Target, a DUF4844 domain-containing protein from Flavobacterium: MSKKEDLIIKLLELKSGCKFERNESLFYSGISDNALKMHLNKLLNNSIDDFIFKIKNGADKIEFQKLIEKGVNQFNSFNLDTEERERICLYYEEIMDIIKLESSDGILNKWMYGFDF

Starting nanobody: QVQLVESGGGLVQAGDSLTLSCAASGRTSSTRYYGWFRQHPGKEREFVASISAISGNTYYADSVKGRFTISRDDVKNMVYLQMNSLKPEDTAVYYCAAGLRIYNLRNPNSYDYWGQGTQVTVSS

This is the structural model for those sequences.
Amino acid sequence: MSKKEDLIIKLLELKSGCKFERNESLFYSGISDNALKMHLNKLLNNSIDDFIFKIKNGADKIEFQKLIEKGVNQFNSFNLDTEERERICLYYEEIMDIIKLESSDGILNKWMYGFDF
Amino acid sequence: QVQLVESGGGLVQAGDSLTLSCAASGRTSSTRYYGWFRQHPGKEREFVASISAISGNTYYADSVKGRFTISRDDVKNMVYLQMNSLKPEDTAVYYCAAGLRIYNLRNPNSYDYWGQGTQVTVSS
């Protein structure tokens, strides 16, 4: 089993999981609006597919970081509150953990807070 | 809140091994990463090693790769740093850190909770 196949399996597990549900250990209430929940899940799954494609075709740190930026920008039109934006960042951090990407080099901070710190 | 207490520091000879321990307590369930940092006299804290509380993935500074190993026992809420082949340049105060969110696991500003530190001194 190649290292690429292991990463892809883990990303597919994330894609298939129930996302934006209540999570006590993260202090996350979940999304009660089913239509919104399904829509945000689709957008996140589109990002996961982009990561899978890049893994199969070879990608460096910069290319993965561009996918993070593209990914979080999908959510800009929903006027999401702080709790939802933080949850989205945590999903992208989970993707980073899977692919062993050590940093977004400020992309997630900038999207979440408007500045890098 | 998370409390971190380091132990296991001391004075050793170059070439010796030493194990540092970090006991984590409090609300540890939301912690994403644990890290070890060190601070040489008059310098800023520098990254040594980190471990994901989710995946178990480990990360090391180039200066310690092959010599140091970070590990975690989530049942005991312990984080360890095994330091082998110690050199005088490893002399520093070593700090355990925990992060709820990690934007850059090598940057000390990305960690939310810190221990008080334990001194490691390696004589030549």
């Amino acid at each position: 089993m190649s290292k690429k196949e292991d990463l892809i399996i883990k990303l597919l597990e994330l894609k298939s999981g129930c996302k934006f549900e209540r999570n006590e250990s993260l202090f996350y209430s979940g999304i009660s609006d089913n239509a919104l929940k399904m829509h945000l899940n689709k957008l996140l799954n589109n990002s996961i597919d982009d990561f899978i494609f890049k893994i199969k075709n070879g990608a460096d740190k910069i290319e993965f970081q561009k996918l993070i930026e593209k990914g979080v920008n999908q959510f800009n039109s929903f006027n999401l509150d702080t709790e939802e934006r933080e949850r989205i960042c945590l999903y992208y951090e989970e993707i980073m953990d899977i692919i062993k990407l050590e940093s977004s080099d400020g992309i997630l901070n900038k999207w979440m807070y408007g500045f890098d710190f | 809140q998370v409390q971190l207490v380091e132990s296991g520091g001391g004075l050793v000879q170059a070439g010796d091994s030493l194990t540092l321990s970090c006991a984590a307590s409090g609300r540890t369930s939301s912690t994403r990463y644990y890290g070890w940092f060190r601070q040489h006299p008059g310098k800023e804290r520098e990254f040594v090693a980190s471990i994901s509380a989710i995946s178990g993935n480990t990360y090391y500074a180039d200066s310690v790769k092959g010599r140091f190993t970070i590990s975690r026992d989530d049942v005991k809420n312990m984080v360890y740093l095994q330091m082998n082949s110690l050199k005088p340049e490893d002399t520093a105060v070593y700090y355990c850190a925990a992060g709820l969110r990690i934007y850059n696991l090598r940057n000390p500003n990305s960690y939310d909770y810190w221990g008080q530190g334990t001194q490691v001194t390696v004589s030549s």

The site combines target helices, which present Glu93, Asp97 and Asn109, with the loop from Lys100 to Gly106 and a patch at Ser25 to Phe27. Numbering is sequential along each chain, not by an antibody scheme. Every structure and binding outcome here is computed rather than measured. Each variant is compared with the template, the best design so far.

What do N57S in CDR2 and L100Q in CDR3 do together?

Prediction: The predicted effect is negative. Binder Asn57 hydrogen-bonds to the backbone of target Asp97 and rests against Lys100, while binder Leu100 only grazes target Leu90. The variant cannot be placed reliably. Serine may be too short, though either replacement could be responsible.

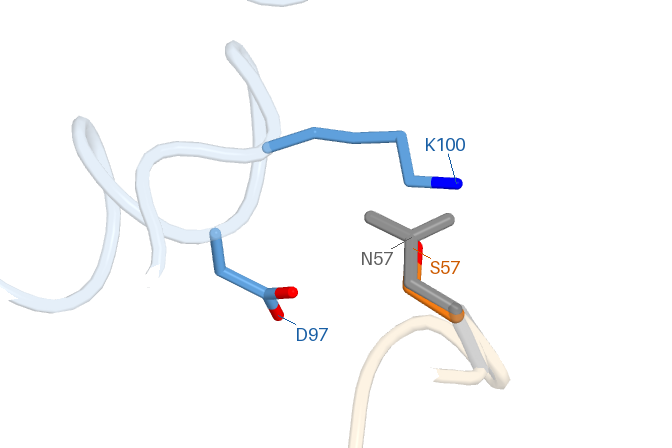
N57S overlaid on the template's pose near target Asp97 and Lys100, with the old side chain gray, the new orange and target residues blue. Each close-up shows one of several predicted models, with close polar atoms joined by dashes; only those that persist from model to model count as bonds in the text.

How does S52D fare alongside I102L?

Prediction: Predicted binding is reduced. Binder Ser52 hydrogen-bonds to target Asp97, so an aspartate there would plausibly be repelled. Binder Ile102 hardly meets target Glu93, and without a dependable pose its share is unknown.

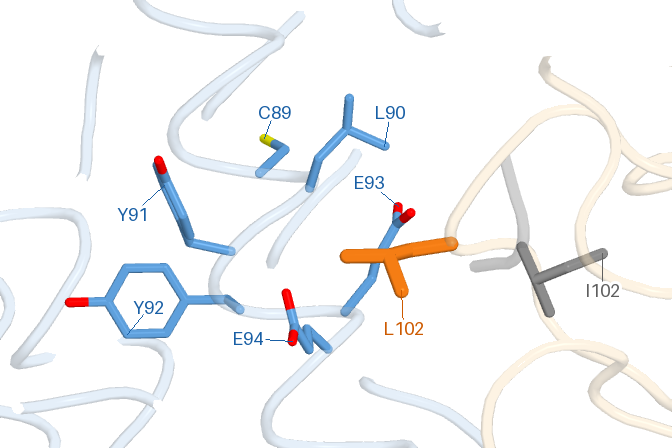
I102L overlaid on the template's pose, beside target Cys89 to Glu94.

What if S29D in CDR1 accompanies R106S in CDR3?

Prediction: The pair has a negative predicted effect. Binder Ser29 only brushes target Ser25, but binder Arg106 forms a salt bridge with target Glu102. The variant's placement is uncertain; removing a positive charge and adding a negative one probably suits this acidic site poorly.

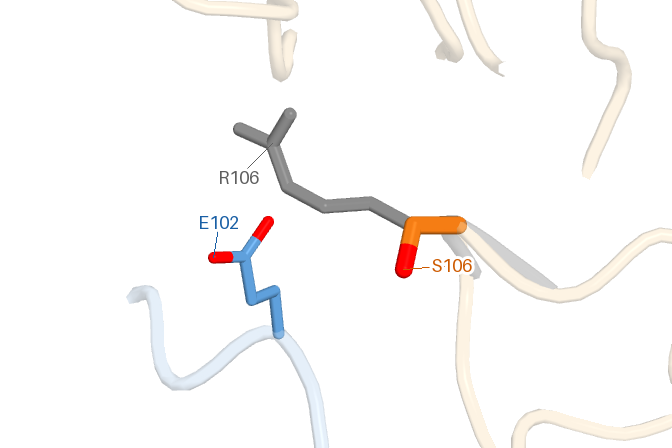
R106S with target Glu102.

What follows from Y103S and L105F, both in CDR3?

Prediction: Modelled binding is reduced. Binder Tyr103 lies against target Asn109 and Phe117, and binder Leu105 pairs its backbone with that of target Glu102. No clear pose emerges, perhaps because serine gives up the ring's contacts or phenylalanine disturbs the pairing.

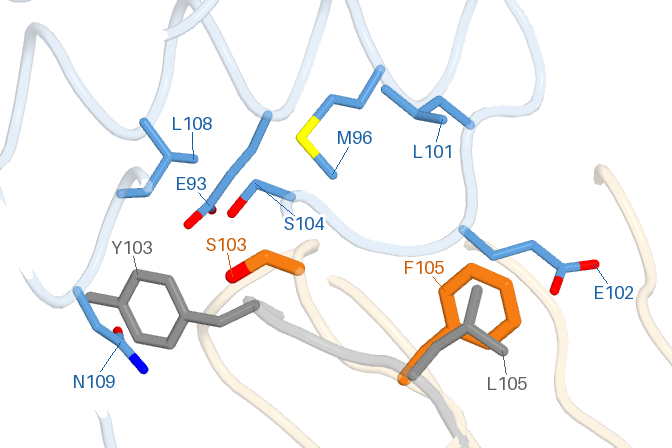
Y103S and L105F overlaid on the template's pose, near target Glu93, Glu102 and Asn109.

What does the charge reversal R101D do?

Prediction: Its predicted effect is negative. Binder Arg101 lies on target Leu90 and forms a salt bridge with Glu93. Aspartate likely turns that attraction into repulsion, and the variant finds no convincing position.

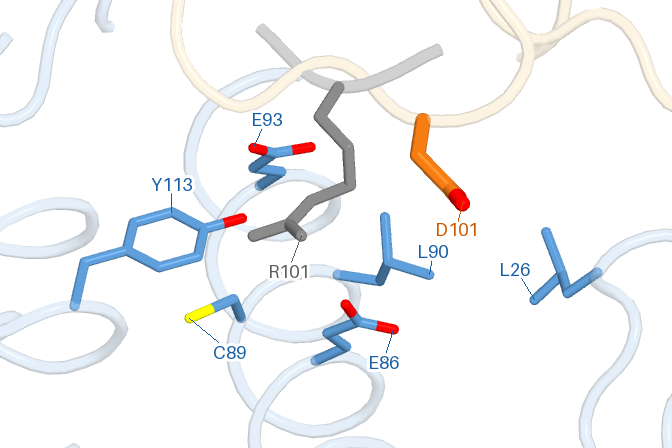
R101D among target Glu86, Cys89, Leu90 and Glu93.

Does removing one hydroxyl, with Y103F, matter?

Prediction: Predicted binding is reduced. Phenylalanine could in principle keep the backbone hydrogen bond to target Ser103 and the contacts with Asn109 and Phe117, yet the pose becomes unreliable. The template's contacts do not explain this.

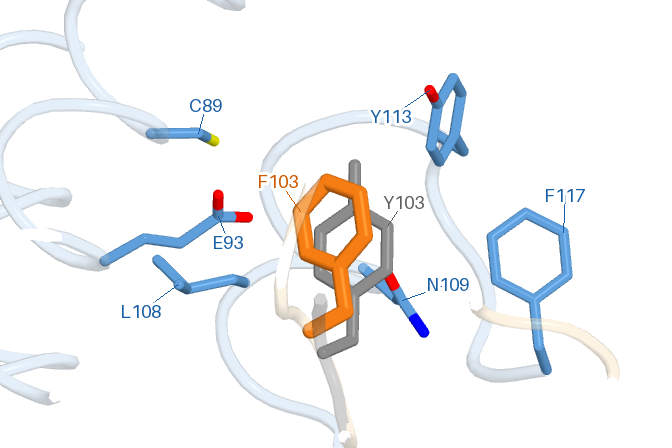
Y103F with target Asn109, Tyr113 and Phe117.

How about I102K with Y103L?

Prediction: The computed effect is negative. Lysine might complement nearby target Glu93, but there is no trustworthy pose to show it. Leucine may fit target Asn109 and Phe117 less well than the binder's tyrosine does.

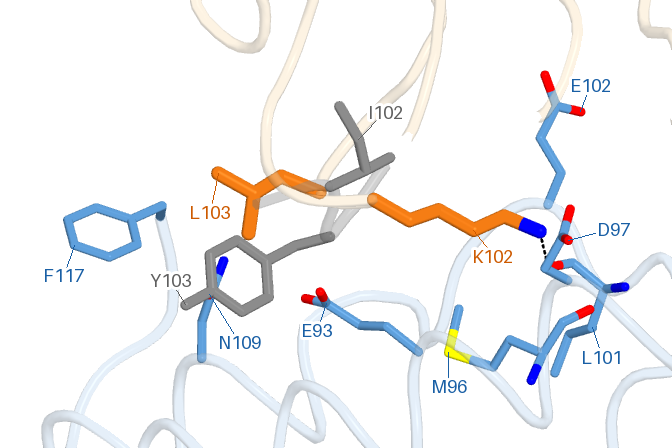
Y103L and I102K near target Glu93, Asp97, Asn109 and Phe117.

What happens when S30A and S52G replace two serines?

Prediction: Binding is predicted to be reduced. Binder Ser30 just skims target Ser25 and Phe27, whereas glycine at binder position 52 removes the hydroxyl that bonds to target Asp97. That seems the likelier cause, although the variant has no settled pose.

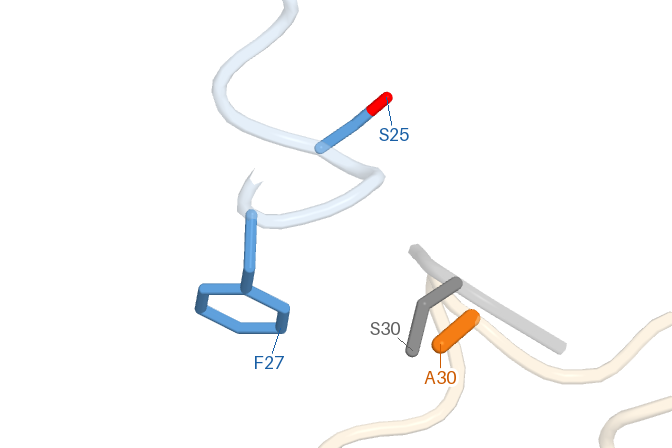
S30A with target Ser25 and Phe27.

What is the effect of Y33L in CDR1?

Prediction: Predicted binding is greatly improved, and this variant becomes the template. Binder Tyr33 scarcely reaches target Asp97, and Leu33 makes no lasting target contact. Elsewhere, binder Ser55 adds a backbone hydrogen bond to Asp97, binder Ile102 settles against that same residue, and binder Arg101 bonds to target Asn109. Some packing against target Leu90, Ser103 and Phe117 is lost. The smaller side chain may act indirectly, letting neighboring loops close around Asp97.

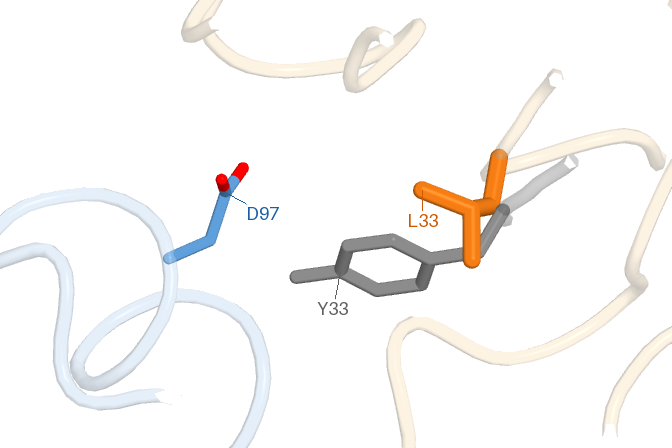
Y33L with target Asp97.

With Leu33 in place, what does S55D do?

Prediction: The predicted effect is strongly negative. Binder Ser55 holds target Asp97 through both backbone and side chain. Aspartate would set one carboxylate against another, which probably explains why no reliable pose remains.

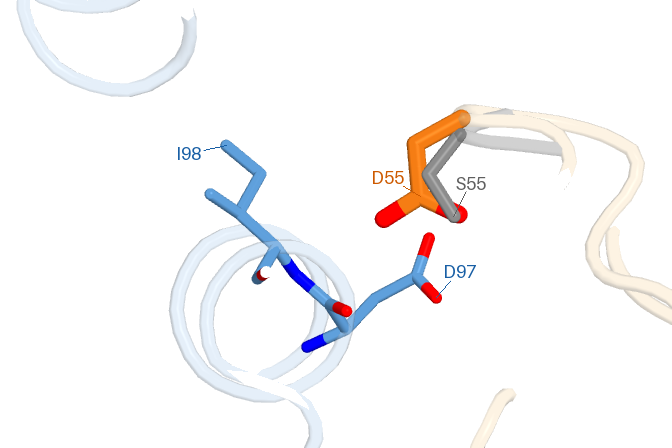
S55D overlaid on the template's pose, near target Asp97 and Ile98.

What comes of two asparagines, I54N and L105N?

Prediction: Modelled binding is sharply reduced. In this template, binder Ile54 and Leu105 only graze target Asp97 and Glu102, respectively. Such light contacts do not explain why the variant cannot be confidently placed.

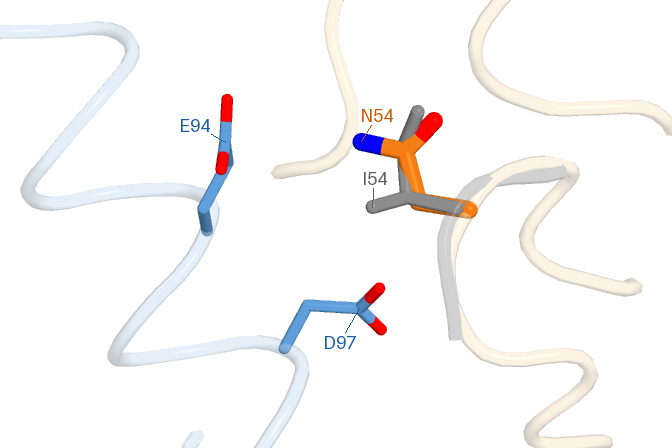
I54N with target Glu94 and Asp97.

How does the template respond to S29T and Y103G?

Prediction: Predicted binding is greatly reduced. Binder Ser29 is marginal to the interface, but binder Tyr103 now both hydrogen-bonds to target Asn109 and leans on it. Glycine removes that side chain and may loosen CDR3, consistent with the variant's uncertain pose.

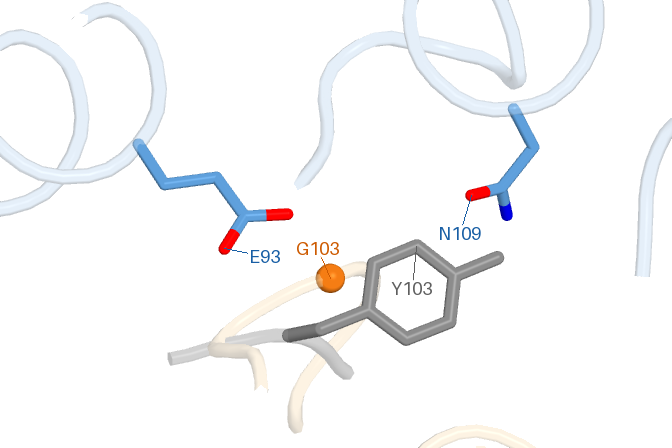
Y103G with target Glu93 and Asn109.

What about S29P combined with I102F?

Prediction: The predicted effect is negative. Binder Pro29, like serine, only brushes target Ser25. Binder Phe102 keeps isoleucine's contact with target Asp97 and adds packing and a backbone hydrogen bond to Glu93. Other contacts also appear, but binder Arg101 and Tyr103 lose their hydrogen bonds to target Asn109, and binder Ser55 loses its backbone bond to target Asp97. These losses may outweigh the gains.

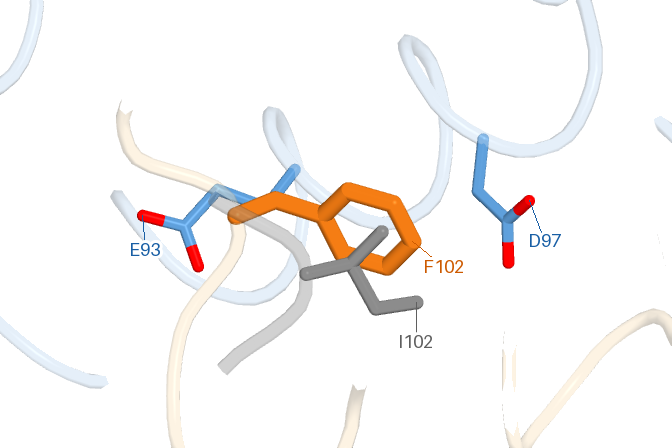
I102F with target Glu93 and Asp97.

And I102W together with N104D?

Prediction: Predicted binding is improved, and both replacements enter the template. Binder Trp102 covers target Glu93 and Asp97, bonds through its backbone to Glu93 and, unlike phenylalanine, hydrogen-bonds to the backbone of target Glu102. Binder Asp104 rests on target Ser103, where asparagine only grazed Glu102, and binder Leu105 regains its backbone pairing. A ring carrying a hydrogen-bond donor may suit position 102, though neither replacement is tested alone.

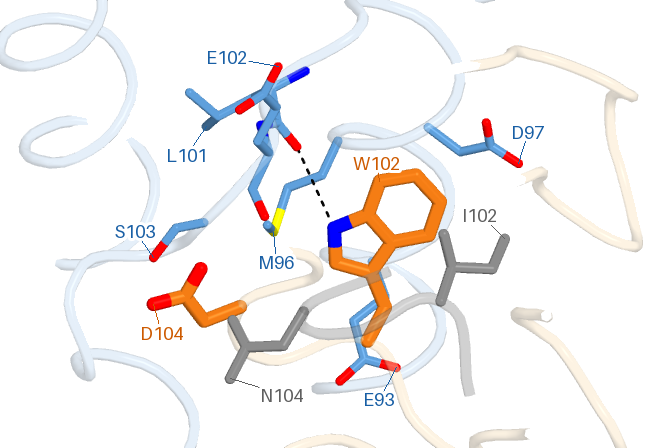
I102W and N104D with target Glu93, Asp97, Glu102 and Ser103.

What does Y103D do in this setting?

Prediction: The predicted effect is positive, so Asp103 is carried forward. The binder's tyrosine lies against target Asn109 and Phe117 and bonds to Tyr113. Aspartate keeps the backbone pairing with target Ser104 and adds hydrogen bonds to its side chain and to the backbones of Gly106 and Leu108. Binder Arg101 also regains target Asn109. Backbone amides and a hydroxyl probably give the carboxylate a favorable niche within an otherwise acidic site.

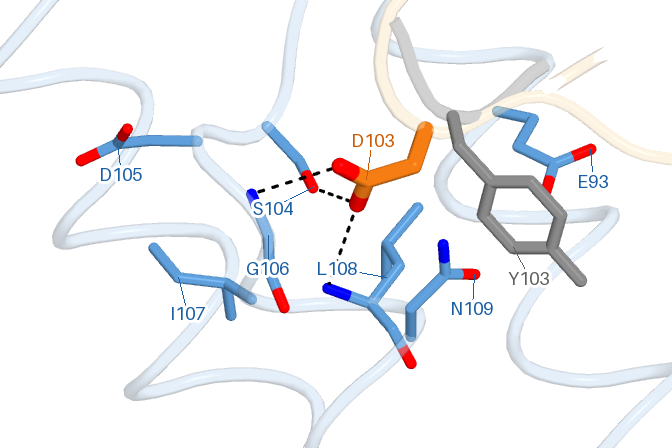
Y103D with target Ser104, Gly106, Leu108 and Asn109.

How do I54T and D104S fare?

Prediction: Computed binding is much reduced. Binder position 54 stays at the fringe of target Asp97, while binder Ser104 nearly loses the contact that aspartate makes with target Ser103. Binder Asp103 trades its backbone pairing with target Ser104 for a side-chain bond, and packing on target Lys100 and Cys89 disappears. Asp104 may help shape CDR3, but I54T could also contribute.

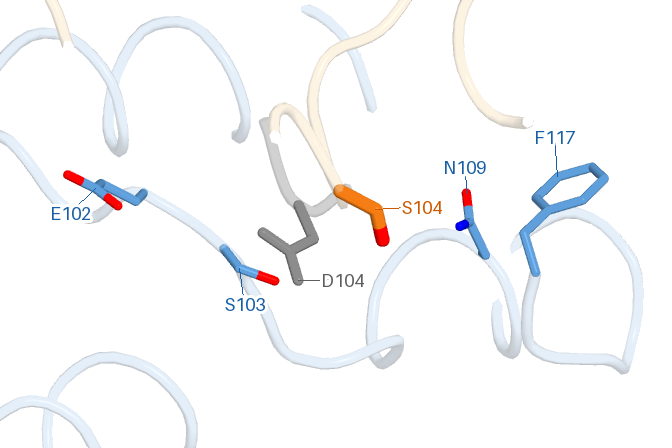
D104S with target Glu102, Ser103, Asn109 and Phe117.

What if D103M puts a hydrophobic side chain against the target loop?

Prediction: Its predicted effect is negative. Binder Met103 keeps the backbone pairing with target Ser104 and the contact with Asn109, but loses aspartate's side-chain bonds to target Ser104, Gly106 and Leu108. This suggests the niche rewards hydrogen bonding over bulk.

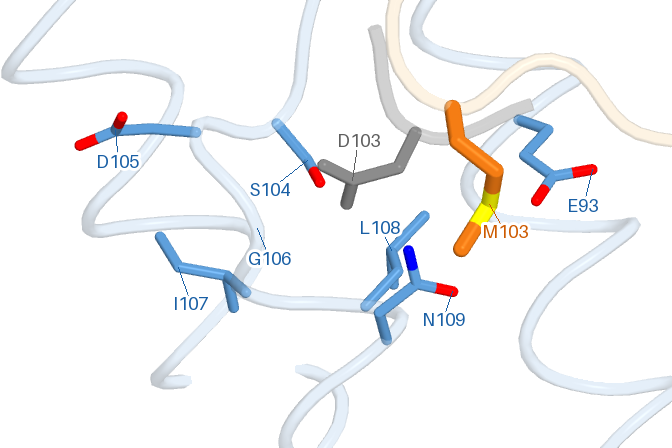
D103M with target Glu93 and Ser104 to Asn109.

What results from S30T and W102Y?

Prediction: Predicted binding is improved, and both are kept. Binder Thr30 exchanges serine's hydrogen bond to the backbone of target Ser25 for packing against Leu26 and Phe27, plausibly through its added methyl. Binder Tyr102 lies across target Glu93, Met96 and Asp97, retains tryptophan's backbone bond to Glu93, and bonds to the backbone of target Leu101. Binder Asp104 gains backbone pairing with target Glu102, although binder Asp103 loses its own with target Ser104 and sits near the like-charged Glu93. Either replacement may supply the benefit.

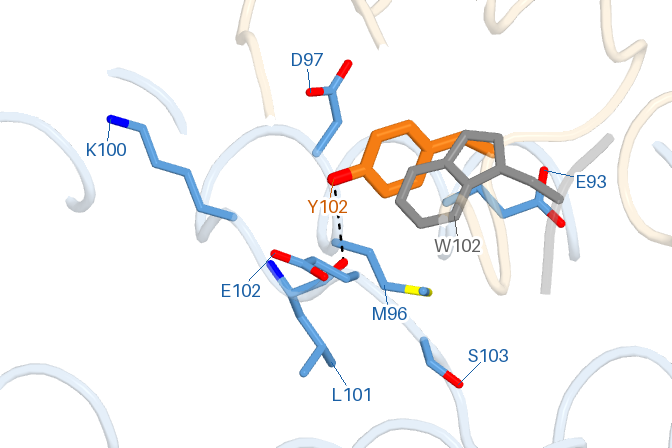
W102Y with target Glu93, Met96, Asp97 and Leu101.

The best design overall carries S30T, Y33L, I102Y, Y103D and N104D, and its predicted binding is greatly improved over the start, with a confidently modelled interface.

Final nanobody: QVQLVESGGGLVQAGDSLTLSCAASGRTSTTRLYGWFRQHPGKEREFVASISAISGNTYYADSVKGRFTISRDDVKNMVYLQMNSLKPEDTAVYYCAAGLRYDDLRNPNSYDYWGQGTQVTVSS

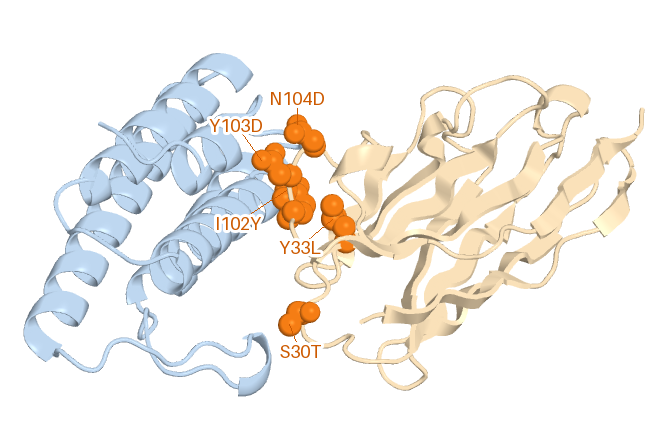
The whole final complex, with the target pale blue, the binder pale orange and side chains that differ from the start as orange spheres.

The predictions favor a binder that gives each of the site's central acids a partner: small polar Ser52, Ser55 and Asn57 around target Asp97, Arg101 against target Glu93, and Arg106 against target Glu102. In CDR3 they favor an aromatic ring with a hydrogen-bond donor at 102, aspartate at 103 to bond with the target loop around Ser104, and Asp104 and Leu105 pairing backbones with target Glu102. In CDR1, leucine is preferred to tyrosine at 33, and threonine at 30 fits target Leu26 and Phe27. Support for binder positions 30, 52, 57, 102 and 104 to 106 rests on contacts and paired replacements only.

The predictions disfavor aspartate directly facing target Glu93 or Asp97, nonpolar side chains at binder position 103, and, less certainly, polar replacements for binder Ile54.